# Nanobody mutations against a Parcubacteria ribosomal subunit interface protein

Target, ribosomal subunit interface protein (Parcubacteria group): MNISFYFQKVDKSCEEQLKNYLTEEKLSRLTRLLQHGNLELADLRILAEHFPHHNEISVKLTLNIKKRELVAEKRSRSVIESFDFALDNLISQLRKLESVMHDK

Starting nanobody, numbered sequentially like the target: QVQLVESGGGLVQAGGSLRLSCAASGRTSSIRSYGWFRQAPGKEREFVAAITLRLGLKYYADSVKGRFTISRDNAKNTVYLQMNSLKPEDTAVYYCAAGLRPPKNAESESEYRYWGQGTQVTVSS

In silico complex, binder last:
Amino acid sequence: MNISFYFQKVDKSCEEQLKNYLTEEKLSRLTRLLQHGNLELADLRILAEHFPHHNEISVKLTLNIKKRELVAEKRSRSVIESFDFALDNLISQLRKLESVMHDK
Amino acid sequence: QVQLVESGGGLVQAGGSLRLSCAASGRTSSIRSYGWFRQAPGKEREFVAAITLRLGLKYYADSVKGRFTISRDNAKNTVYLQMNSLKPEDTAVYYCAAGLRPPKNAESESEYRYWGQGTQVTVSS
Repeated sequence: MNISFYFQKVDKSCEEQLKNYLTEEKLSRLTRLLQHGNLELADLRILAEHFPHHNEISVKLTLNIKKRELVAEKRSRSVIESFDFALDNLISQLRKLESVMHDK
Repeated sequence: QVQLVESGGGLVQAGGSLRLSCAASGRTSSIRSYGWFRQAPGKEREFVAAITLRLGLKYYADSVKGRFTISRDNAKNTVYLQMNSLKPEDTAVYYCAAGLRPPKNAESESEYRYWGQGTQVTVSS
């Protein structure tokens, strides 16, 4: 699975915090749902964007697997919290999709 | 003790391709990740690409996305960097690195315990 980070209006400290948080263990919940060759071709795009009016940071996760695109976006004052909420939502979407695709 | 030896560097015209290899020897069973870094003259060493061994997660610097591909062979002791659509800005010494645990930040040099001596890549315009 390819991992890509993109940042808009986010300072370097916040970029490093998110990159340091994104461990192989943290992502294993997602990668387990991409078995049977889907994992090798998967592309996960991680976009963090700062919204200055409320000092909030959104995290948008875009997962491309073959001919499908799943998107999850969450927003809070913490980039880590926004990521965790977006990841949980993405996993929920993928589990619903898995029941149709029969992937393990 | 792990030793890393890079090969496959050289001189290439812009738009060309090169494939770098990194051979690991010694206690290679302890390796959990590989990284490629590069250093141009007068610049700080920068991240290029990384691969984790357990899950096969791949990371790329923005400047190389879509042009470079990190891969690993079935023997698990050699990692590759396929470099396509080379630009003069890619001119640097390329270093292979190995980490003993899955990295917290794959782009950080501090995640990698062992380093090769580097191979020169020169891209002419």

All structures and effects on binding reported here were computed, not measured.

## L55P and L57K

Relative to the starting design, the first incumbent, these CDR2 mutations made the predicted interaction far weaker. Binder L55 had formed a backbone hydrogen bond to target E24, and L57 had rested against target M1, E24 and L27. The variant could not be placed reliably. Proline lacks a backbone NH and lysine brings charge to a partly hydrophobic patch, so either could have been responsible.

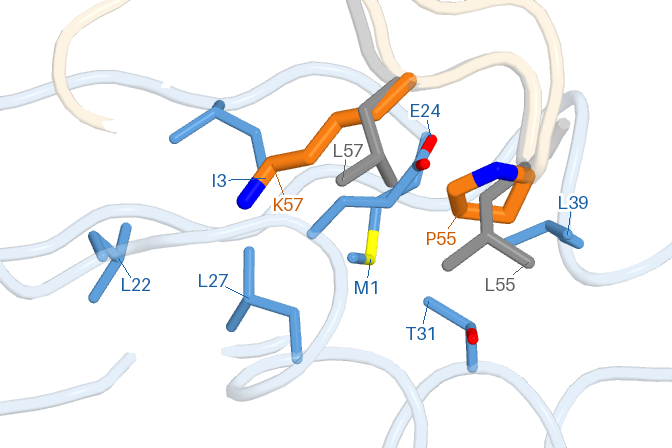
L55P and L57K overlaid on the earlier pose near target M1, E24 and L27, with old side chains gray, new ones orange and target residues blue. In every panel, a dashed line is a polar contact in that particular model; a bond that most other predictions lack is treated as absent in the text.

## P102R and E107G

The binder bearing these CDR3 mutations fell far short of the incumbent in the model. Binder P102 had lain against target E24, and E107 had formed a salt bridge with target K19. No dependable pose emerged, although losing proline's rigidity or the charge pair could plausibly have unsettled the loop.

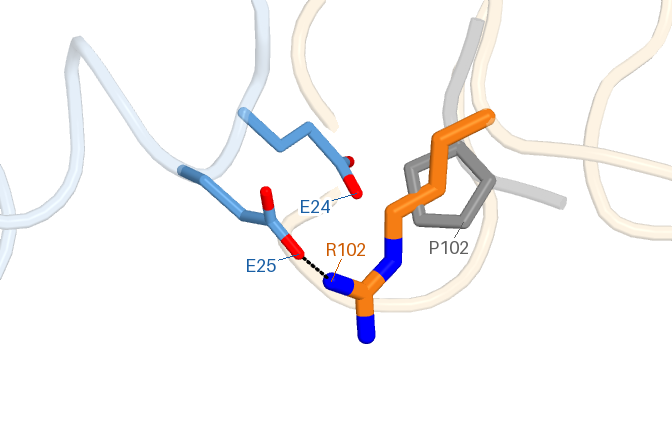
P102R beside target E24 and E25.

## G56S and K104G

This variant was predicted to bind more avidly than the incumbent and replaced it. In CDR2, S56 gained a main-chain hydrogen bond with target M1, which glycine had only grazed, extending the backbone pairing between binder K58 and the target's first strand. In CDR3, G104 gave up lysine's contact with target T23 and merely skimmed that region. Neither mutation was tested alone.

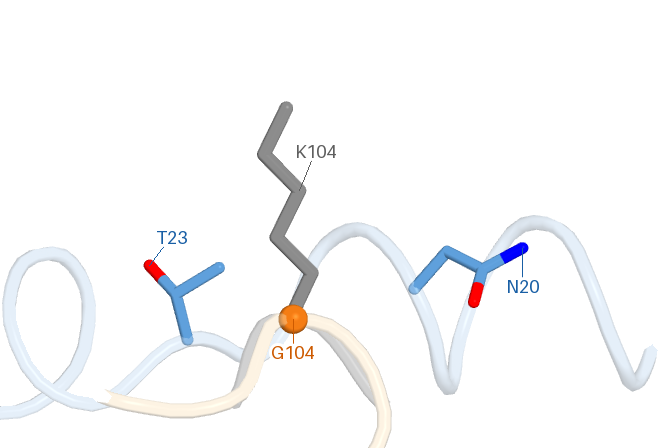
K104G near target N20 and T23.

## P103V

This CDR3 mutation strengthened the predicted interaction and was carried forward in the new incumbent. Proline had made no lasting contact, and valine only brushed target L22. So marginal a contact hardly explained the gain, which may have reflected a change in loop shape.

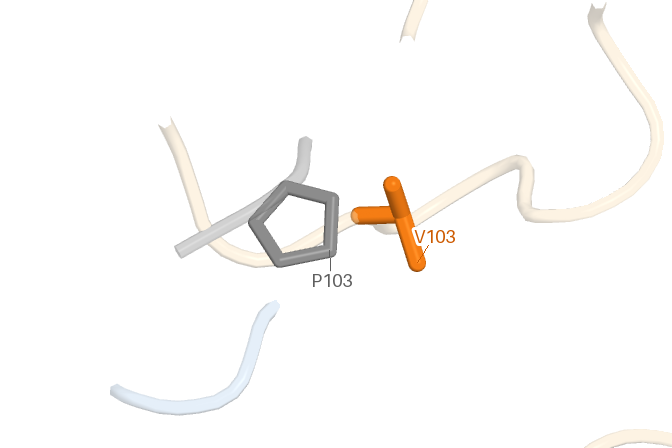
P103V, with no target residue near enough to be drawn.

## T52I and L53I

The binder bearing these CDR2 mutations underperformed the incumbent in the model. I52 still lay against target E24 but lacked threonine's hydrogen bond to it, while I53 lost a faint contact there. Binder R32 and R54 gained salt bridges to E24, but L55, L57 and P102 each lost an interaction with it. The added charge pairs apparently did not compensate.

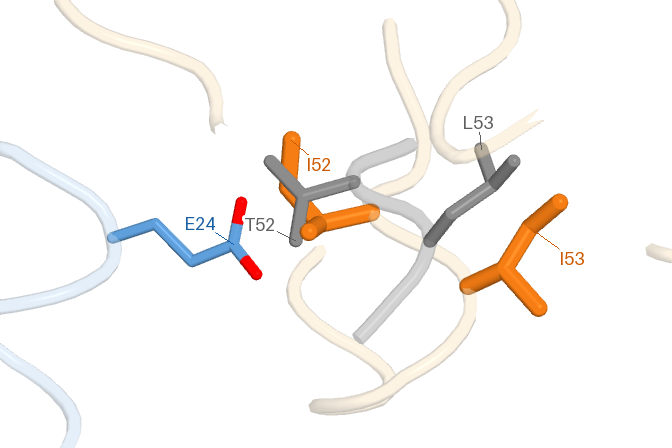
T52I and L53I beside target E24.

## L53F and G104D

This variant was expected to bind far less avidly than the incumbent. Binder L53 had only grazed target E24, and G104 had skimmed target F5, K19 and L22. With no trustworthy pose, crowding by the larger side chains was a possible but unconfirmed cause.

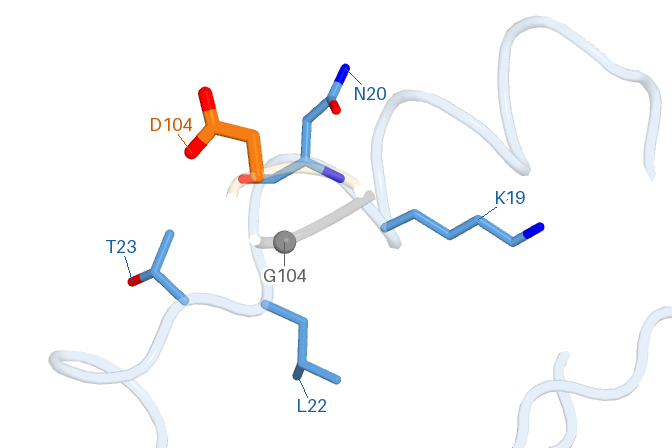
G104D overlaid on the earlier pose near target K19, N20, L22 and T23.

## R54N and V103I

Together these mutations weakened the predicted interaction relative to the incumbent. In CDR2, N54 lost the backbone hydrogen bond that arginine had made to target E24. I103 remained peripheral, now brushing target T23 and E24. Binder P102 also left E24, and new contacts from binder N105 and E107 to target N20 and K19 seemingly did not offset these losses.

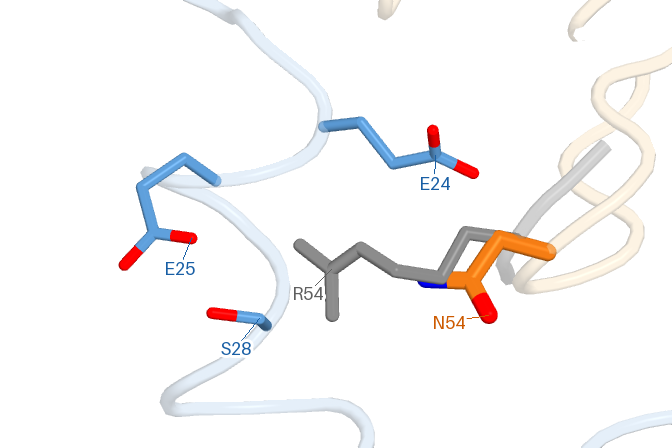
R54N near target E24, E25 and S28.

## L55R and K58V

The binder bearing these CDR2 mutations performed far below the incumbent in the model. R55 lost leucine's hydrogen bond to target E24 and its close fit against E24 and S28. V58 preserved the main-chain pairing with target M1 and I3 but could not form lysine's salt bridge to target E40. Either loss may have outweighed the new contacts from binder S56 to target E24 and T31.

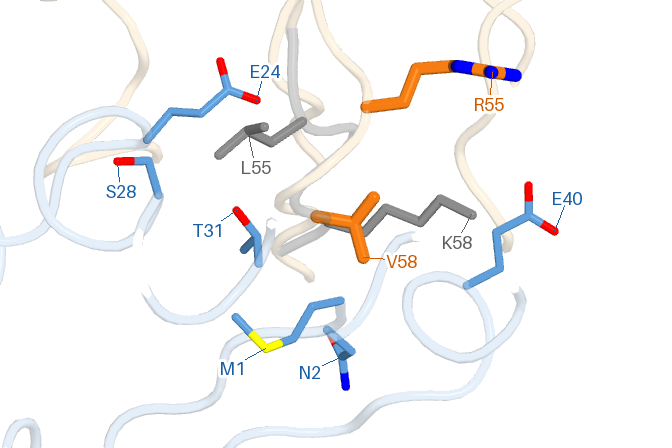
K58V and L55R among target M1, N2, E24, S28, T31 and E40.

## V103I and N105L

This CDR3 variant was predicted to bind less avidly than the incumbent. I103 grazed target L22 as valine had. L105 extended asparagine's contact with target K19 to E16 and N20 as well. These helix residues are all charged or polar and may have been poor partners for leucine, although its effect was not isolated.

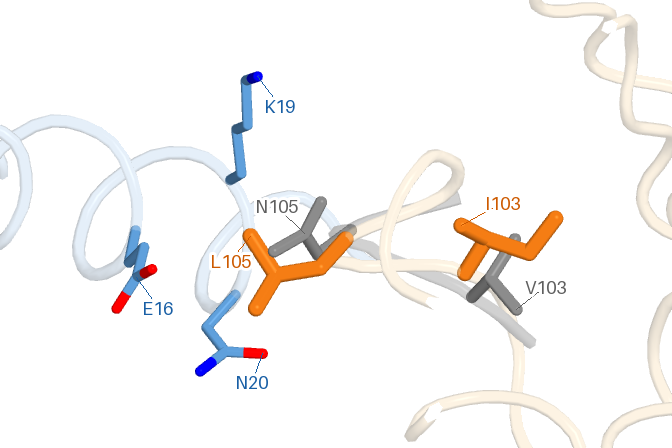
N105L and V103I with target E16, K19 and N20.

## R54L

Relative to the incumbent, R54L made the predicted interaction weaker. Like asparagine, leucine lost the backbone hydrogen bond to target E24 and kept only a faint contact. The side chain therefore seemed to matter even for a backbone bond, perhaps because arginine's positive charge held the loop near the acidic helix.

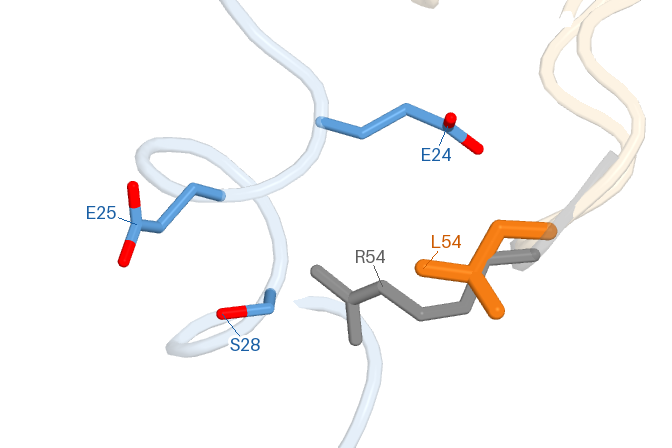
R54L near target E24, E25 and S28.

## P102M

The binder bearing P102M underperformed the incumbent in the model. Methionine kept the contact with target E24 and also reached E25. A flexible, nonpolar chain probably gained little beside these glutamates, while giving up the constraint that proline placed on CDR3.

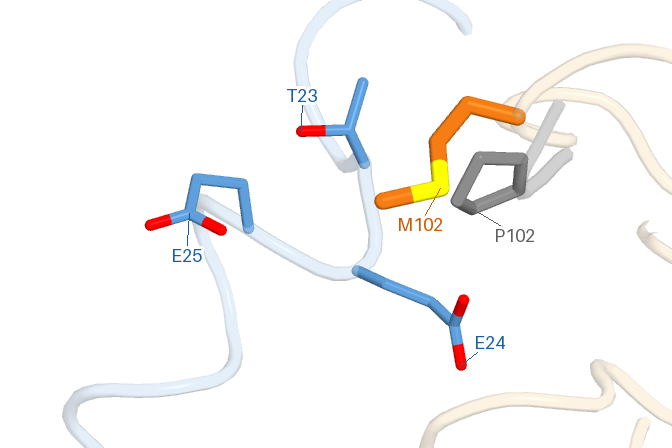
P102M beside target T23, E24 and E25.

## L53D and R54G

This variant was expected to bind far less avidly than the incumbent. D53 made no lasting contact, and G54 lost the backbone hydrogen bond to target E24. Removing a positive charge and adding a negative one near that glutamate, while loosening the backbone, could account for the large drop.

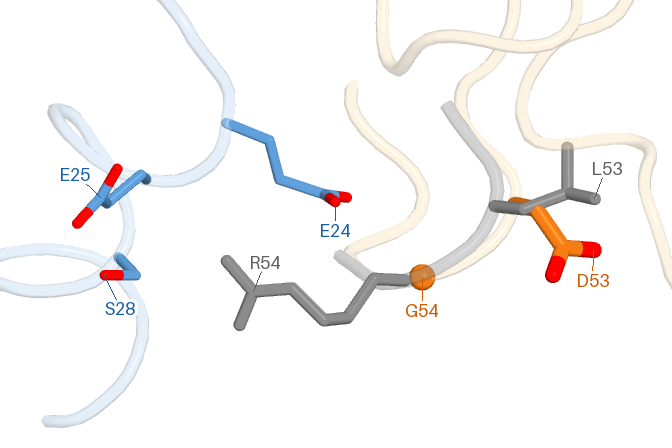
R54G and L53D near target E24, E25 and S28.

## L55V

This conservative mutation weakened the predicted interaction relative to the incumbent. Valine retained both the backbone hydrogen bond and the side-chain contact with target E24, but touched target T31 in place of S28. Leucine's longer side chain presumably fitted this face of the helix better.

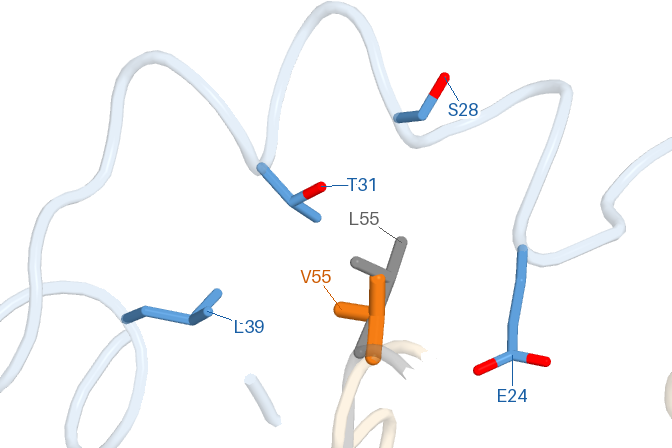
L55V among target E24, S28, T31 and L39.

## N105W

The binder bearing N105W fell far short of the incumbent in the model. Tryptophan lay against target E16 as well as K19. Elsewhere, binder R54 gained a salt bridge to target E24, but S56 lost its main-chain bond with target M1. The bulky ring may have shifted the binder and, like leucine, suited this polar surface poorly.

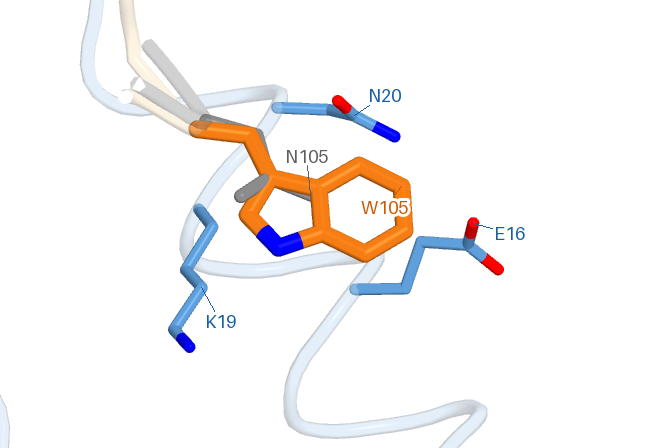
N105W beside target E16, K19 and N20.

## R54E

The R54E variant was predicted to bind less avidly than the incumbent. The backbone hydrogen bond to target E24 disappeared, as with every other replacement here, and the new glutamate sat close to E24's like charge. Repulsion probably contributed, but the losses with neutral residues suggested that removing arginine was costly in itself.

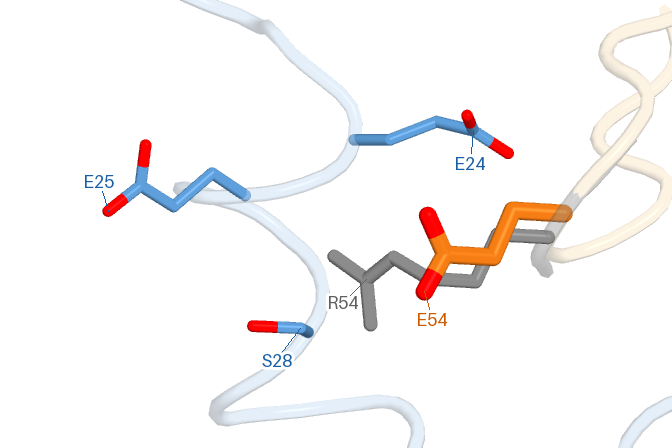
R54E near target E24, E25 and S28.

## T52K and Y59E

Relative to the incumbent, these CDR2 mutations made the predicted interaction weaker. K52 stayed against target E24 but hydrogen-bonded to the backbone of target L22 instead. E59 only brushed target I3 and F5, whereas tyrosine had rested against I3. The salt bridge from binder K58 to target E40, the hydrogen bond from framework K65 to target S4 and binder P102's contact with E24 were also lost, suggesting disruption along both strand and helix.

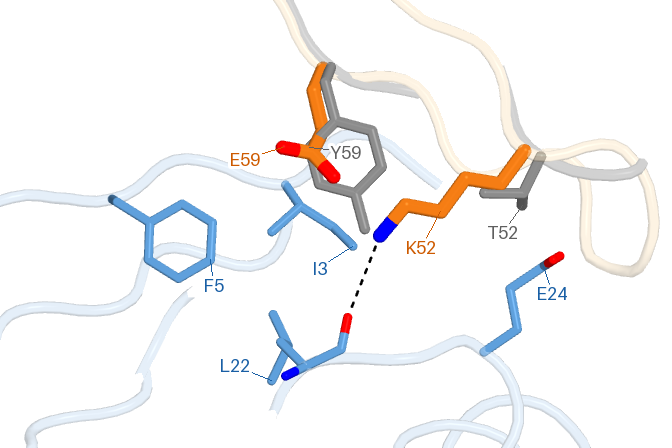
T52K and Y59E with target I3, F5, L22 and E24.

## Y59D and P102I

The binder bearing these mutations performed far below the incumbent in the model. Binder Y59 had covered target I3, and P102 had lain against target E24. The variant's pose was too uncertain to interpret, but aspartate is a poor partner for a hydrophobic residue, and isoleucine lacks proline's backbone constraint.

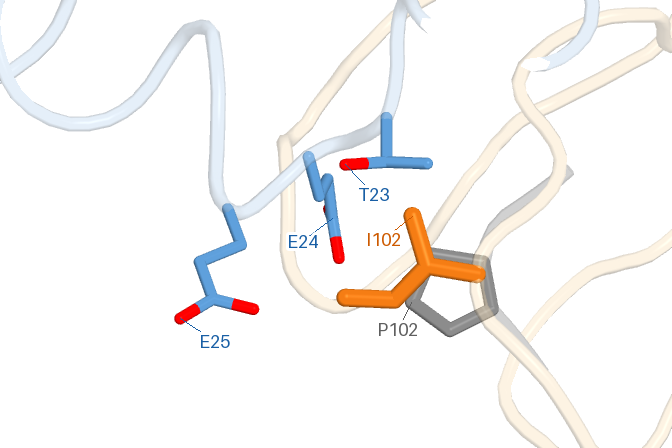
P102I overlaid on the earlier pose near target T23, E24 and E25.

## The resulting design

The best design carried G56S, P103V and K104G. It was predicted to bind far better than the starting nanobody, with moderate confidence in the modelled interface.

Final sequence: QVQLVESGGGLVQAGGSLRLSCAASGRTSSIRSYGWFRQAPGKEREFVAAITLRLSLKYYADSVKGRFTISRDNAKNTVYLQMNSLKPEDTAVYYCAAGLRPVGNAESESEYRYWGQGTQVTVSS

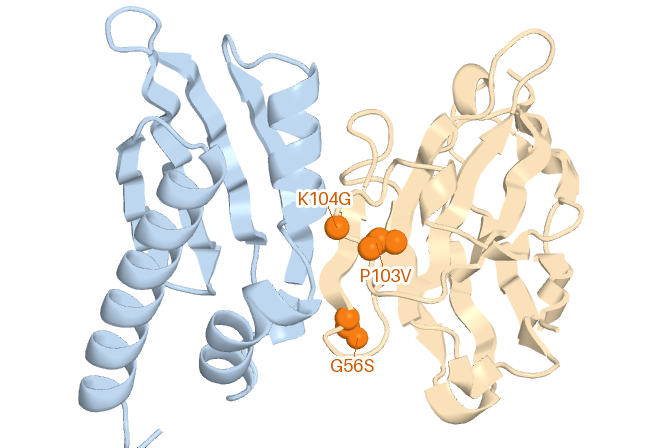
The final complex, with the target pale blue, the binder pale orange and side chains that differ from the start shown as orange spheres.

## What the predictions favored

The modelled interface centered on helical E24 and the first strand of the target. Around E24, the predictions favored a small hydrogen-bonding side chain at binder position 52 (threonine), a positive one at 54 (arginine), leucine at 55 and rigid proline at 102. Along the strand, they favored main-chain pairing through binder S56 and K58, with hydrophobic L57 and aromatic Y59 against target I3. Binder K58 and E107 supplied complementary charges for target E40 and K19, and framework K65 bonded to target S4. In CDR3, the preferred combination was valine at 103, glycine at 104 and a small polar residue at 105.

The predictions argued against replacing binder R54, shortening L55, putting methionine at 102 or placing bulky nonpolar residues at 105. Acidic residues near target E24 or I3 also fared poorly. Preferences at binder positions 52, 53, 56 to 59, 104 and 107 were less certain, because these changed only in pairs. Extra contacts did not by themselves improve predicted binding, particularly when nonpolar side chains spread over the polar helices.